# Reshaping an antibody against a bacterial cupin

A surface that mixes nonpolar side chains, acidic groups and exposed backbone poses a chemical problem: a binder has to cover the greasy parts without leaving polar groups buried and unpaired. The target here, a bacterial cupin domain-containing protein, presented such a surface across its loops, helices and strands.

Target sequence: MLTNPFTGQTIEFLSEDEGLLVMESSYRPGGAPAPAHLHPSQEERFTVLSGAVETVIDGEPRTLREGDELVISAGTPHVFGGHATEPGTVRWEVRPALRTREFFERLHAALEGNADPDAPGSQEAIAAFDFADYEDVFRAT

Starting antibody Fv: VH: EVQLQQSGAELVKPGASVKLSCTASGFTITSYYMHWVKQRPEQGLEWIGRIFPGNGFIKYDPKFQGKATITADTSSNSAYLQLSSLTSEDTAVYYCSRTSYFVPEWYWGQGTLVTVSA VL: DIQMTQSPSSLSASLGGKVTITCKASQDLLGLFAWYQHKPGKGPRLLIHYASRLQPGIPSRFSGSGSGRDYSFSISNLEPEDIATYYCLQDLFEDTFGGGTKLEIK

A model of the two together, with the target as the first chain:
């Protein structure tokens, strides 16, 4: 399980079969979202398992609550994060998976390094990560 | 040590173009947003736009569309702002800035004064 | 496009006093909201991010609050070093500064 040390978001990898990556993610109340981004060739599906989450897709904000589903098509800029006052948990599906798991694992190693730059291995983890290596799965906008 | 070193002051004539540079040291620009911000006296800070050099995505404030062109050169670890068809309204200090994708902490260059004078 | 309305445009206050500055956004910002201090000849300095989280090294007399579309920023126990222009910033999709508030201390 990966944890973002700055926001408290968690990611648990559940399965990867036939190019479908399935994850479970949790969000703290008031947890800042990842800034706007897109996935150039991947579709995402979110199913809210409990609580609430917030999203902005093409400038339109929405609150999603338990039982709601959201599909984000490839190439669509979006923001997705925690609700201001409620925790939230989602099932998160990505198709095709590509290197998405590797991306998050390397990203979180760099986040941990940035959170404790003097710890053993932190500078190596920071230096090993470059968004340019992952243009196939993630593009900041 | 994170540093953004901007090119020197420019004195230019109306109708001309100018290209400003911002060279980063202490980090690699491909993992960060590089911004350009305009400041005229009494008008506050105006965001011009940003580039994410790692993927080449560029976003402009609509009022700078056609006026500003933002580019980056990853081999020189530099970002650039070109201003075209200069008028007196373009006289300002122009800052480059870096933000992390994960934390909205801005590091700023020293600014470049552009003076448009007939 | 997101519009930011910052009020007031200028303030005059006494040493040791308190001031409050507000920003209103045209849509919900999901907490992607910050306050900056800007002094002439220097780049802007981040004071508060995520609406209320004070940056390391910033005195606790600075505070921020708000959510959704309505955000406020306060300085208590005003000191001479607080003379500056203060800006709100939203960074949801594009980065938009508020119009700024020039603080003078008498």
């Amino acid at each position: 399980m990966l944890t973002n040390p700055f926001t408290g978001q968690t990611i648990e990898f559940l399965s990867e079969d036939e190019g479908l990556l399935v994850m479970e993610s949790s969000y703290r109340p008031g947890g800042a979202p990842a800034p706007a981004h897109l996935h150039p060739s991947q579709e995402e599906r979110f199913t809210v398992l409990s609580g609430a989450v917030e999203t902005v897709i093409d400038g339109e904000p929405r609150t999603l609550r338990e039982g709601d589903e959201l599909v984000i098509s490839a190439g669509t800029p979006h923001v997705f994060g925690g609700h201001a006052t409620e925790p939230g948990t989602v099932r998160w599906e990505v198709r095709p998976a590509l290197r998405t798991r590797e991306f998050f694992e390397r990203l979180h190693a760099a986040l941990e390094g940035n959170a404790d730059p003097d710890a053993p291995g932190s500078q190596e983890a920071i230096a090993a990560f470059d968004f340019a290596d992952y243009e196939d799965v993630f593009r900041a906008t | 040590e994170v540093q953004l070193q901007q090119s020197g002051a420019e004195l230019v004539k109306p109708g001309a173009s100018v290209k400003l540079s911002c060279t980063a040291s202490g980090f690699t620009i491909t993992s960060y947003y590089m911004h350009w911000v305009k400041q005229r006296p009494e008008q506050g800070l105006e965001w011009i736009g940003r580039i994410f050099p790692g993927n080449g995505f560029i976003k402009y404030d609509p009022k700078f569309q056609g006026k500003a062109t933002i580019t980056a050169d990853t081999s020189s670890n530099s970002a650039y702002l070109q201003l075209s068809s200069l008028t007196s309204e373009d006289t300002a200090v122009y800052y480059c800035s870096r933000t992390s994708y994960f934390v909205p902490e801005w590091y700023w260059g020293q600014g470049t004064l552009v003076t448009v004078s007939a | 496009d997101i519009q930011m309305t910052q009020s007031p445009s200028s303030l005059s206050a006494s040493l040791g006093g308190k001031v409050t500055i507000t920003c209103k956004a045209s849509q919900d910002l999901l907490g992607l909201f910050a306050w900056y201090q800007h002094k002439p000849g220097k780049g802007p300095r981040l004071l508060i991010h995520y609406a209320s989280r004070l940056q390391p090294g910033i005195p606790s007399r600075f505070s921020g609050s708000g959510s959704g579309r309505d955000y406020s920023f306060s300085i208590s126990n005003l000191e001479p070093e607080d003379i500056a222009t203060y800006y709100c910033l939203q960074d949801l999709f594009e980065d938009t500064f508020g119009g700024g508030t020039k603080l003078e201390i008498k």

Every structure and effect below was computed from models of the complex, and none was measured. Numbering runs sequentially along each chain. Antibody residues are marked VH or VL, and unmarked residues belong to the target. Each round was compared with the baseline, the best design up to that point.

## Round 1: VH Y101N

VH Y101, in CDR-H3, lay against A34, P35, F131, F138 and A140, and hydrogen-bonded to H37 and the P35 backbone. In our computational screen, changing it to asparagine was predicted to weaken binding, so the baseline stood. Asparagine touched only P35 and F131 and made neither bond. A small polar amide probably suited this largely nonpolar patch poorly.

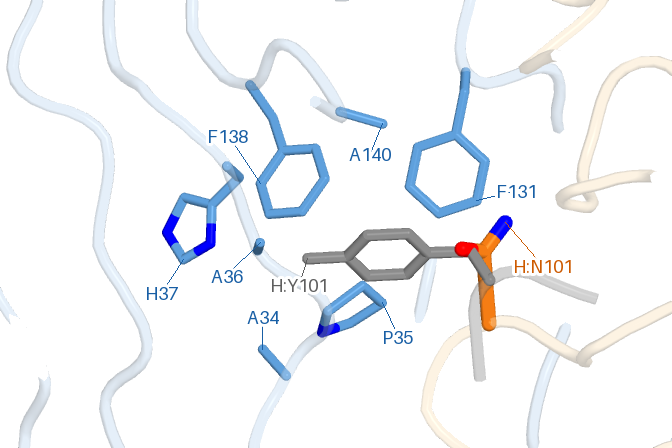
VH Y101N near P35, H37, F131 and F138, with the old side chain gray, the new one orange and target residues blue. Only one of the repeated predictions is pictured each time, with dashes for its possible hydrogen bonds; the description keeps to bonds found in a majority of the models.

## Round 2: VH F57S

VH F57, in CDR-H2, rested on the target's last residue, T141. With serine there, predicted binding stayed about the same, and the baseline was kept. Serine only grazed A140 and T141, while VH K59 came to lie against T141. The ring seemed dispensable, perhaps because contacts elsewhere compensated.

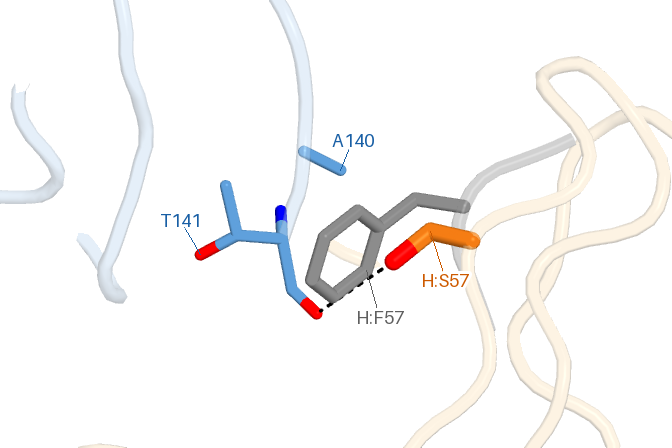
VH F57S beside A140 and T141.

## Round 3: VH N55I

VH N55, also in CDR-H2, touched E135 and R139 and hydrogen-bonded to the A140 backbone. Once the antibody acquired isoleucine here, the complex was expected to be far less stable, and the change was dropped. The model gave no reliable placement of the antibody. Isoleucine cannot replace the amide's hydrogen bond, a plausible cause.

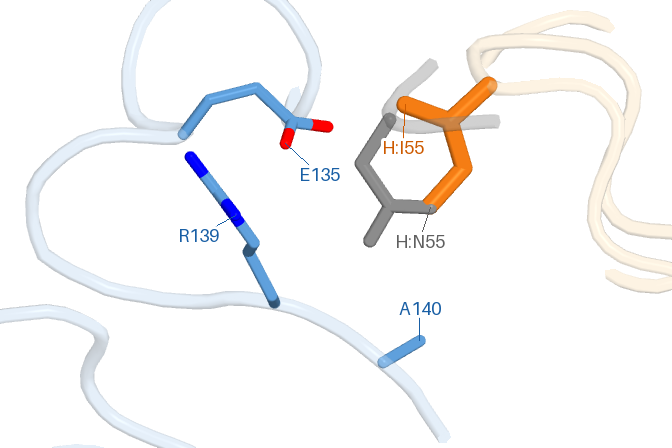
VH N55I with E135, R139 and A140.

## Round 4: VL L32M

VL L32, in CDR-L1, leaned on P33. When it became methionine, modelled recognition of the target continued essentially unaltered, and leucine was retained. Methionine made the same contact, suggesting that either nonpolar side chain could cover the proline.

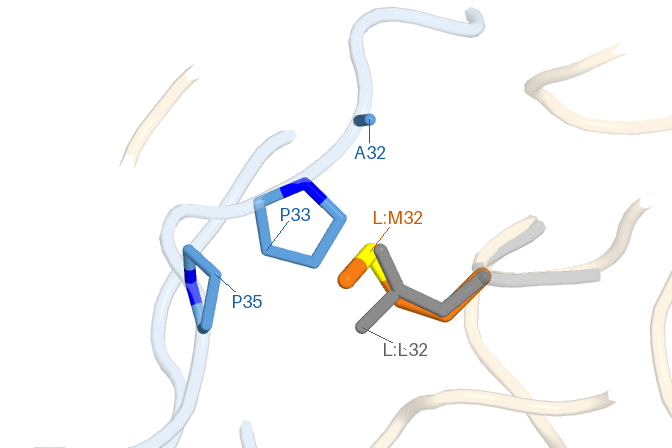
VL L32M near A32, P33 and P35.

## Round 5: VH N55Y

This round put tyrosine in place of VH N55, the amide that met E135, R139 and the A140 backbone. Our screen predicted much weaker binding, and asparagine stayed. The binding geometry was again uncertain. Tyrosine can hydrogen-bond, but its hydroxyl lies much farther out, so both replacements pointed to a need for a short polar group.

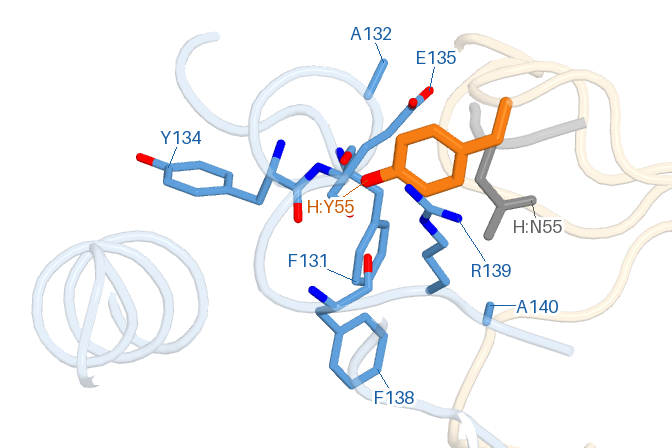
VH N55Y, overlaid on the baseline pose, near E135, R139 and A140.

## Round 6: VH Y101L

Leucine replaced VH Y101, which spanned the patch around P35 and F131 and bonded to H37 and the P35 backbone. Predicted binding went up, making this the new baseline.

Leucine touched P35, F131 and A140, and neighbouring VH F102 gained F6, P35 and I126. Both tyrosine hydrogen bonds disappeared, as did those from VH T30 and VH S31 to D130. Since asparagine had also shed the tyrosine's bonds and fared worse, the advantage probably came from a compact nonpolar side chain that let the loop settle differently.

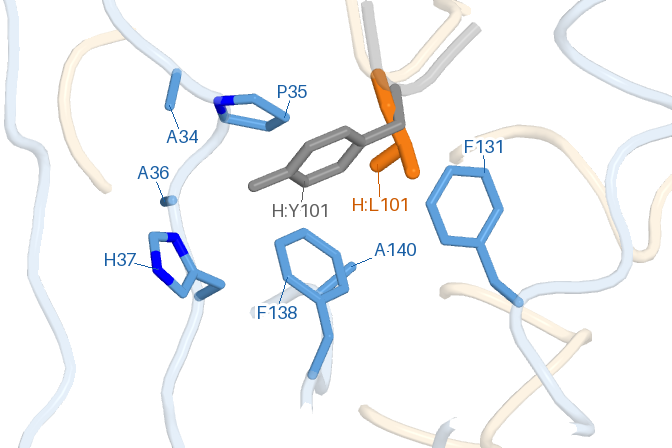
VH Y101L among P35, H37, F131, F138 and A140.

## Round 7: VH R50G

VH R50, in CDR-H2, hydrogen-bonded to the T141 backbone. With glycine in its place, the computed complex was far less stable, and the change was discarded. No dependable pose emerged. Losing the whole side chain removed a partner for the target's tail and may also have loosened the antibody's own structure.

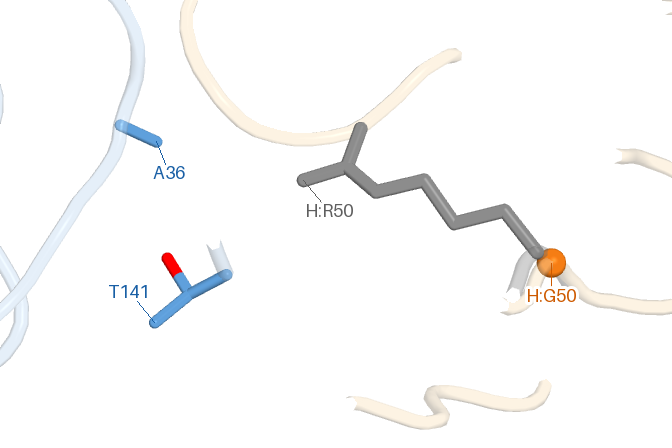
VH R50G, overlaid on the baseline pose, with A36 and T141.

## Round 8: VL Y50Q, L92I and F93R

VL Y50, in CDR-L2, covered G30, G31 and A32 and bonded to the glycines' backbone. In CDR-L3, VL L92 touched V56, while VL F93 contacted a patch including A36, V56, P77 and V79. When all three changes were made, predicted recognition deteriorated sharply, and none was kept.

The model could not place this variant with confidence. Trading two rings for polar side chains may have cost nonpolar packing, but no single change could be blamed.

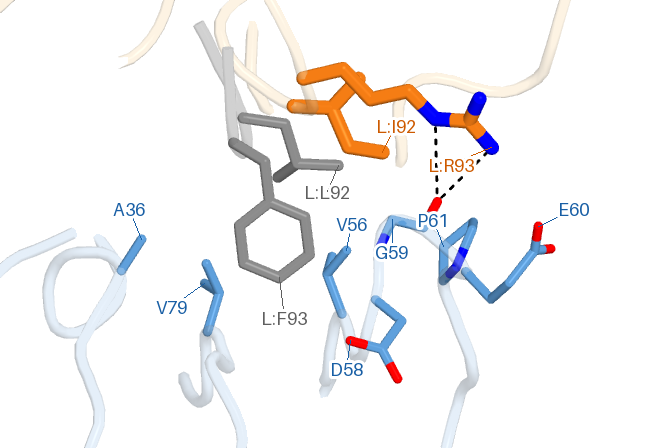
VL F93R and L92I near A36, V56, D58 and V79.

## Round 9: VH Y32F, S100T and L101W

VH Y32, in CDR-H1, touched A127, VH S100 had no consistent contact, and VH L101 sat against P35, F131 and A140. Together, the three changes were predicted to weaken binding greatly, and the baseline held.

Tryptophan reached A34, P35, L107, F131 and F138, but VH F32 left the target and VH T100 merely brushed P35. VH F102 lost P35 and I126, and VH V103 lost Q123. The bulky indole may have displaced its neighbours, though its effect was not isolated.

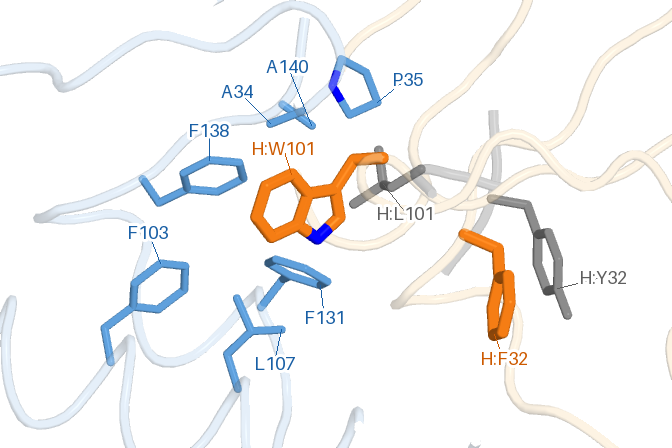
VH L101W and Y32F, with P35, L107, F131 and F138.

## Round 10: VL Q27W

VL Q27, in CDR-L1, made only glancing contact with G59 and P61. With tryptophan there, predicted binding dropped steeply, so glutamine remained. No trustworthy pose was found. Crowding at the rim was possible, but such light contacts did not explain so large a loss.

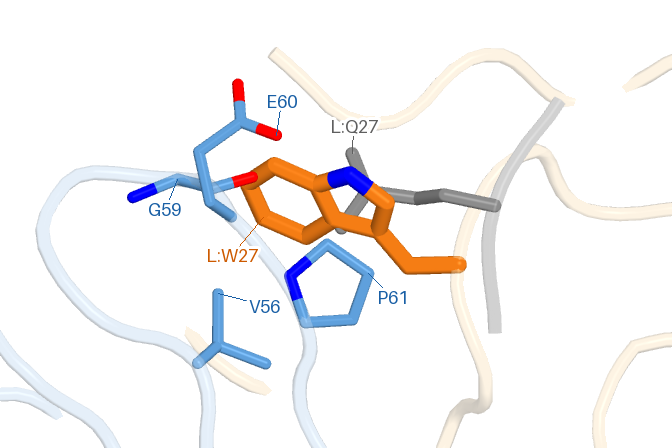
VL Q27W, overlaid on the baseline pose, near G59, E60 and P61.

## Round 11: VH F57H

Histidine replaced the VH F57 ring that rested on T141. The resulting complex was expected to be less stable, and the change was set aside. Histidine kept the contact and added a hydrogen bond to the T141 backbone, while VH F102 lost F6 and VL Y50 lost G30 and its bond to G31. As serine had been tolerated, polarity alone was an unlikely cause. The antibody may instead have shifted.

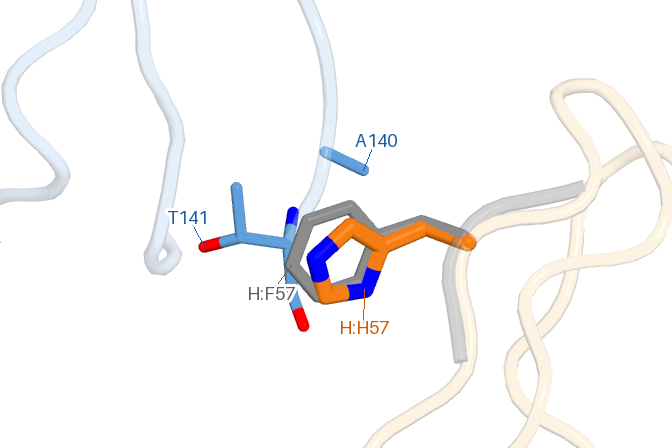
VH F57H beside A140 and T141.

## Round 12: VH Y33L

VH Y33, in CDR-H1, lay against A140 and T141. On changing it to leucine, modelled recognition deteriorated, and tyrosine was retained. Leucine made no lasting target contact, and VH F102 lost F6 and I126. A new bond from VH N55 to E135 did not make up the difference. The ring's reach probably helped hold the target's tail.

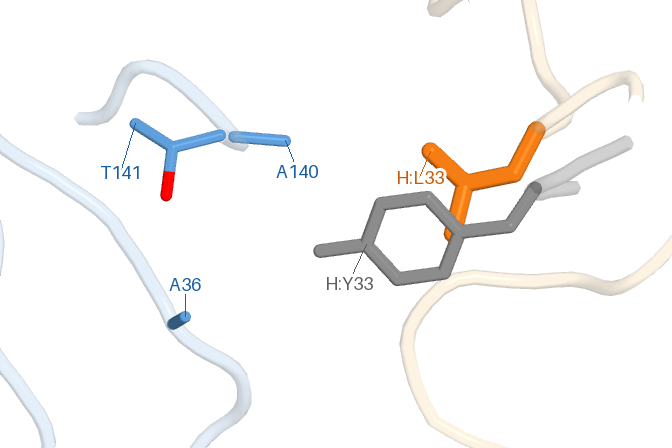
VH Y33L with A36, A140 and T141.

## Round 13: VH T30R

VH T30, in CDR-H1, had no stable target contact in the baseline. Our screen predicted that arginine would strengthen binding, and the change was carried forward. Arginine formed salt bridges with D130 and D133 and lay against A132. Next door, VH S31 regained its bond to D130 and added one to the F131 backbone. A long, positive side chain apparently reached an acidic pair that threonine had left unused.

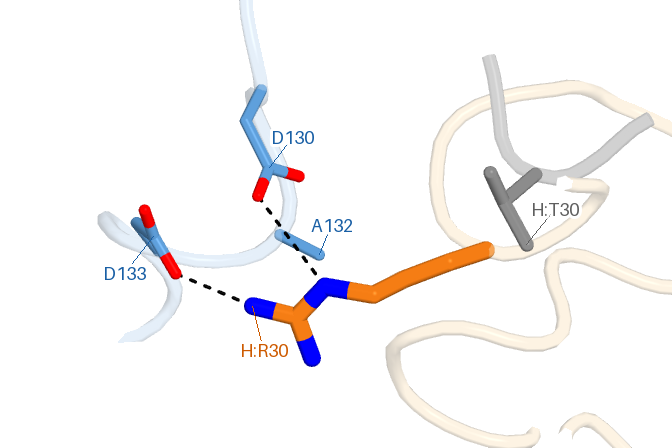
VH T30R with D130, A132 and D133.

## Round 14: VH F102I, VL R53N and VL F93M

VH F102 touched T7, A34, P35, I126 and F131. VL R53, in CDR-L2, bonded to the G30 backbone, and VL F93 covered A36, V56, P77, H78 and V79. Predicted binding rose with the three changes, and all entered the baseline.

VH I102 kept P35, I126 and F131, VL M93 kept A36, V56 and P77, and VL N53 came away from the target. Meanwhile, VH R98 gained a salt bridge with E124, and VH V103 met I126 and A127. Slimmer nonpolar side chains may have let CDR-H3 approach that helix, but credit belonged only to the combination.

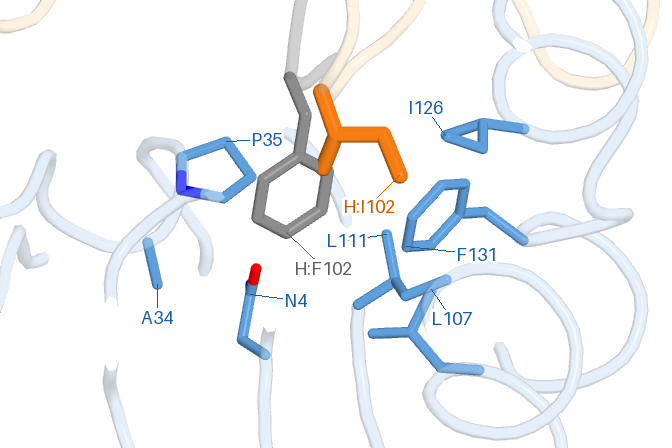
VH F102I near A34, P35, I126 and F131.

## Round 15: VH G54Y

VH G54, in CDR-H2, only skimmed A132. With tyrosine there, the complex was predicted to be much less stable, so glycine stayed. The ring contacted A132 and E135, but VH S31 lost its bond to the A132 backbone, VH N55 lost R139, and the salt bridge from VH R98 to E124 broke. Added bulk or a strained turn probably disturbed the fit.

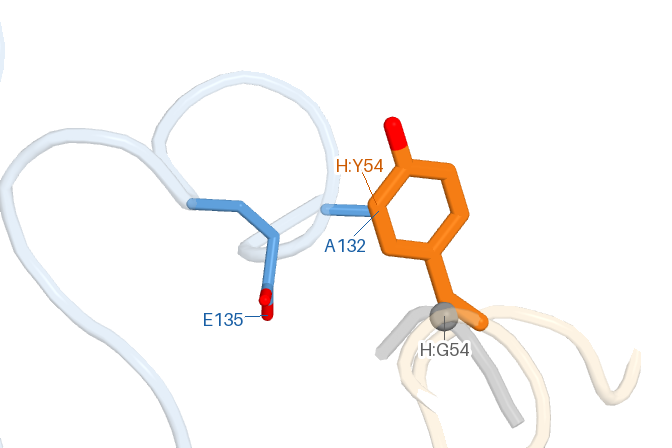
VH G54Y beside A132 and E135.

## The resulting design

The best design came from round 14 and carried VH T30R, Y101L and F102I with VL R53N and F93M. It was predicted to bind far better than the starting antibody, with a confidently modelled interface.

Final sequence: VH: EVQLQQSGAELVKPGASVKLSCTASGFTIRSYYMHWVKQRPEQGLEWIGRIFPGNGFIKYDPKFQGKATITADTSSNSAYLQLSSLTSEDTAVYYCSRTSLIVPEWYWGQGTLVTVSA VL: DIQMTQSPSSLSASLGGKVTITCKASQDLLGLFAWYQHKPGKGPRLLIHYASNLQPGIPSRFSGSGSGRDYSFSISNLEPEDIATYYCLQDLMEDTFGGGTKLEIK

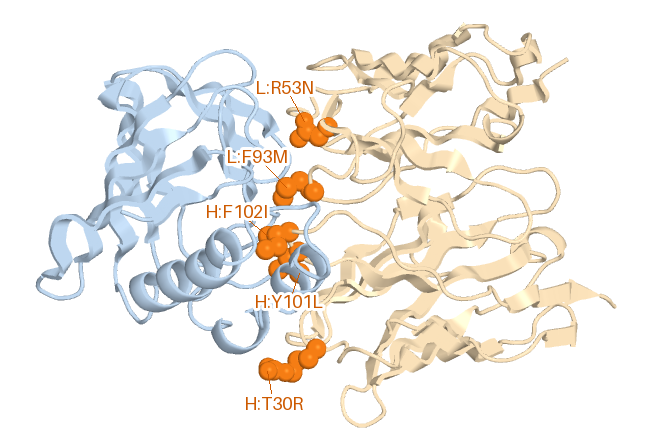
The whole final complex, with the target pale blue, the antibody pale orange and side chains that differ from the start as orange spheres.

## What this target wants

The predictions favored medium-sized nonpolar side chains against P35, I126 and F131: leucine at VH 101 and, within a combined change, isoleucine at VH 102. They also favored positive charge facing the acidic residues, with VH R30 meeting D130 and D133, and VH R98 meeting E124 in the final model.

Along the target's tail, they favored keeping the ring of VH Y33, the long hydrogen-bond donor VH R50 and the short amide of VH N55. VL Y50 covered the G30 to P33 loop, while nonpolar VL L92 and VL M93 met V56, although these were never tested singly.

The models argued against asparagine at VH 101, histidine at VH 57, and large rings at VH 54, VH 55 or VL 27. An extra local contact did not pay off when the rest of the interface lost its fit.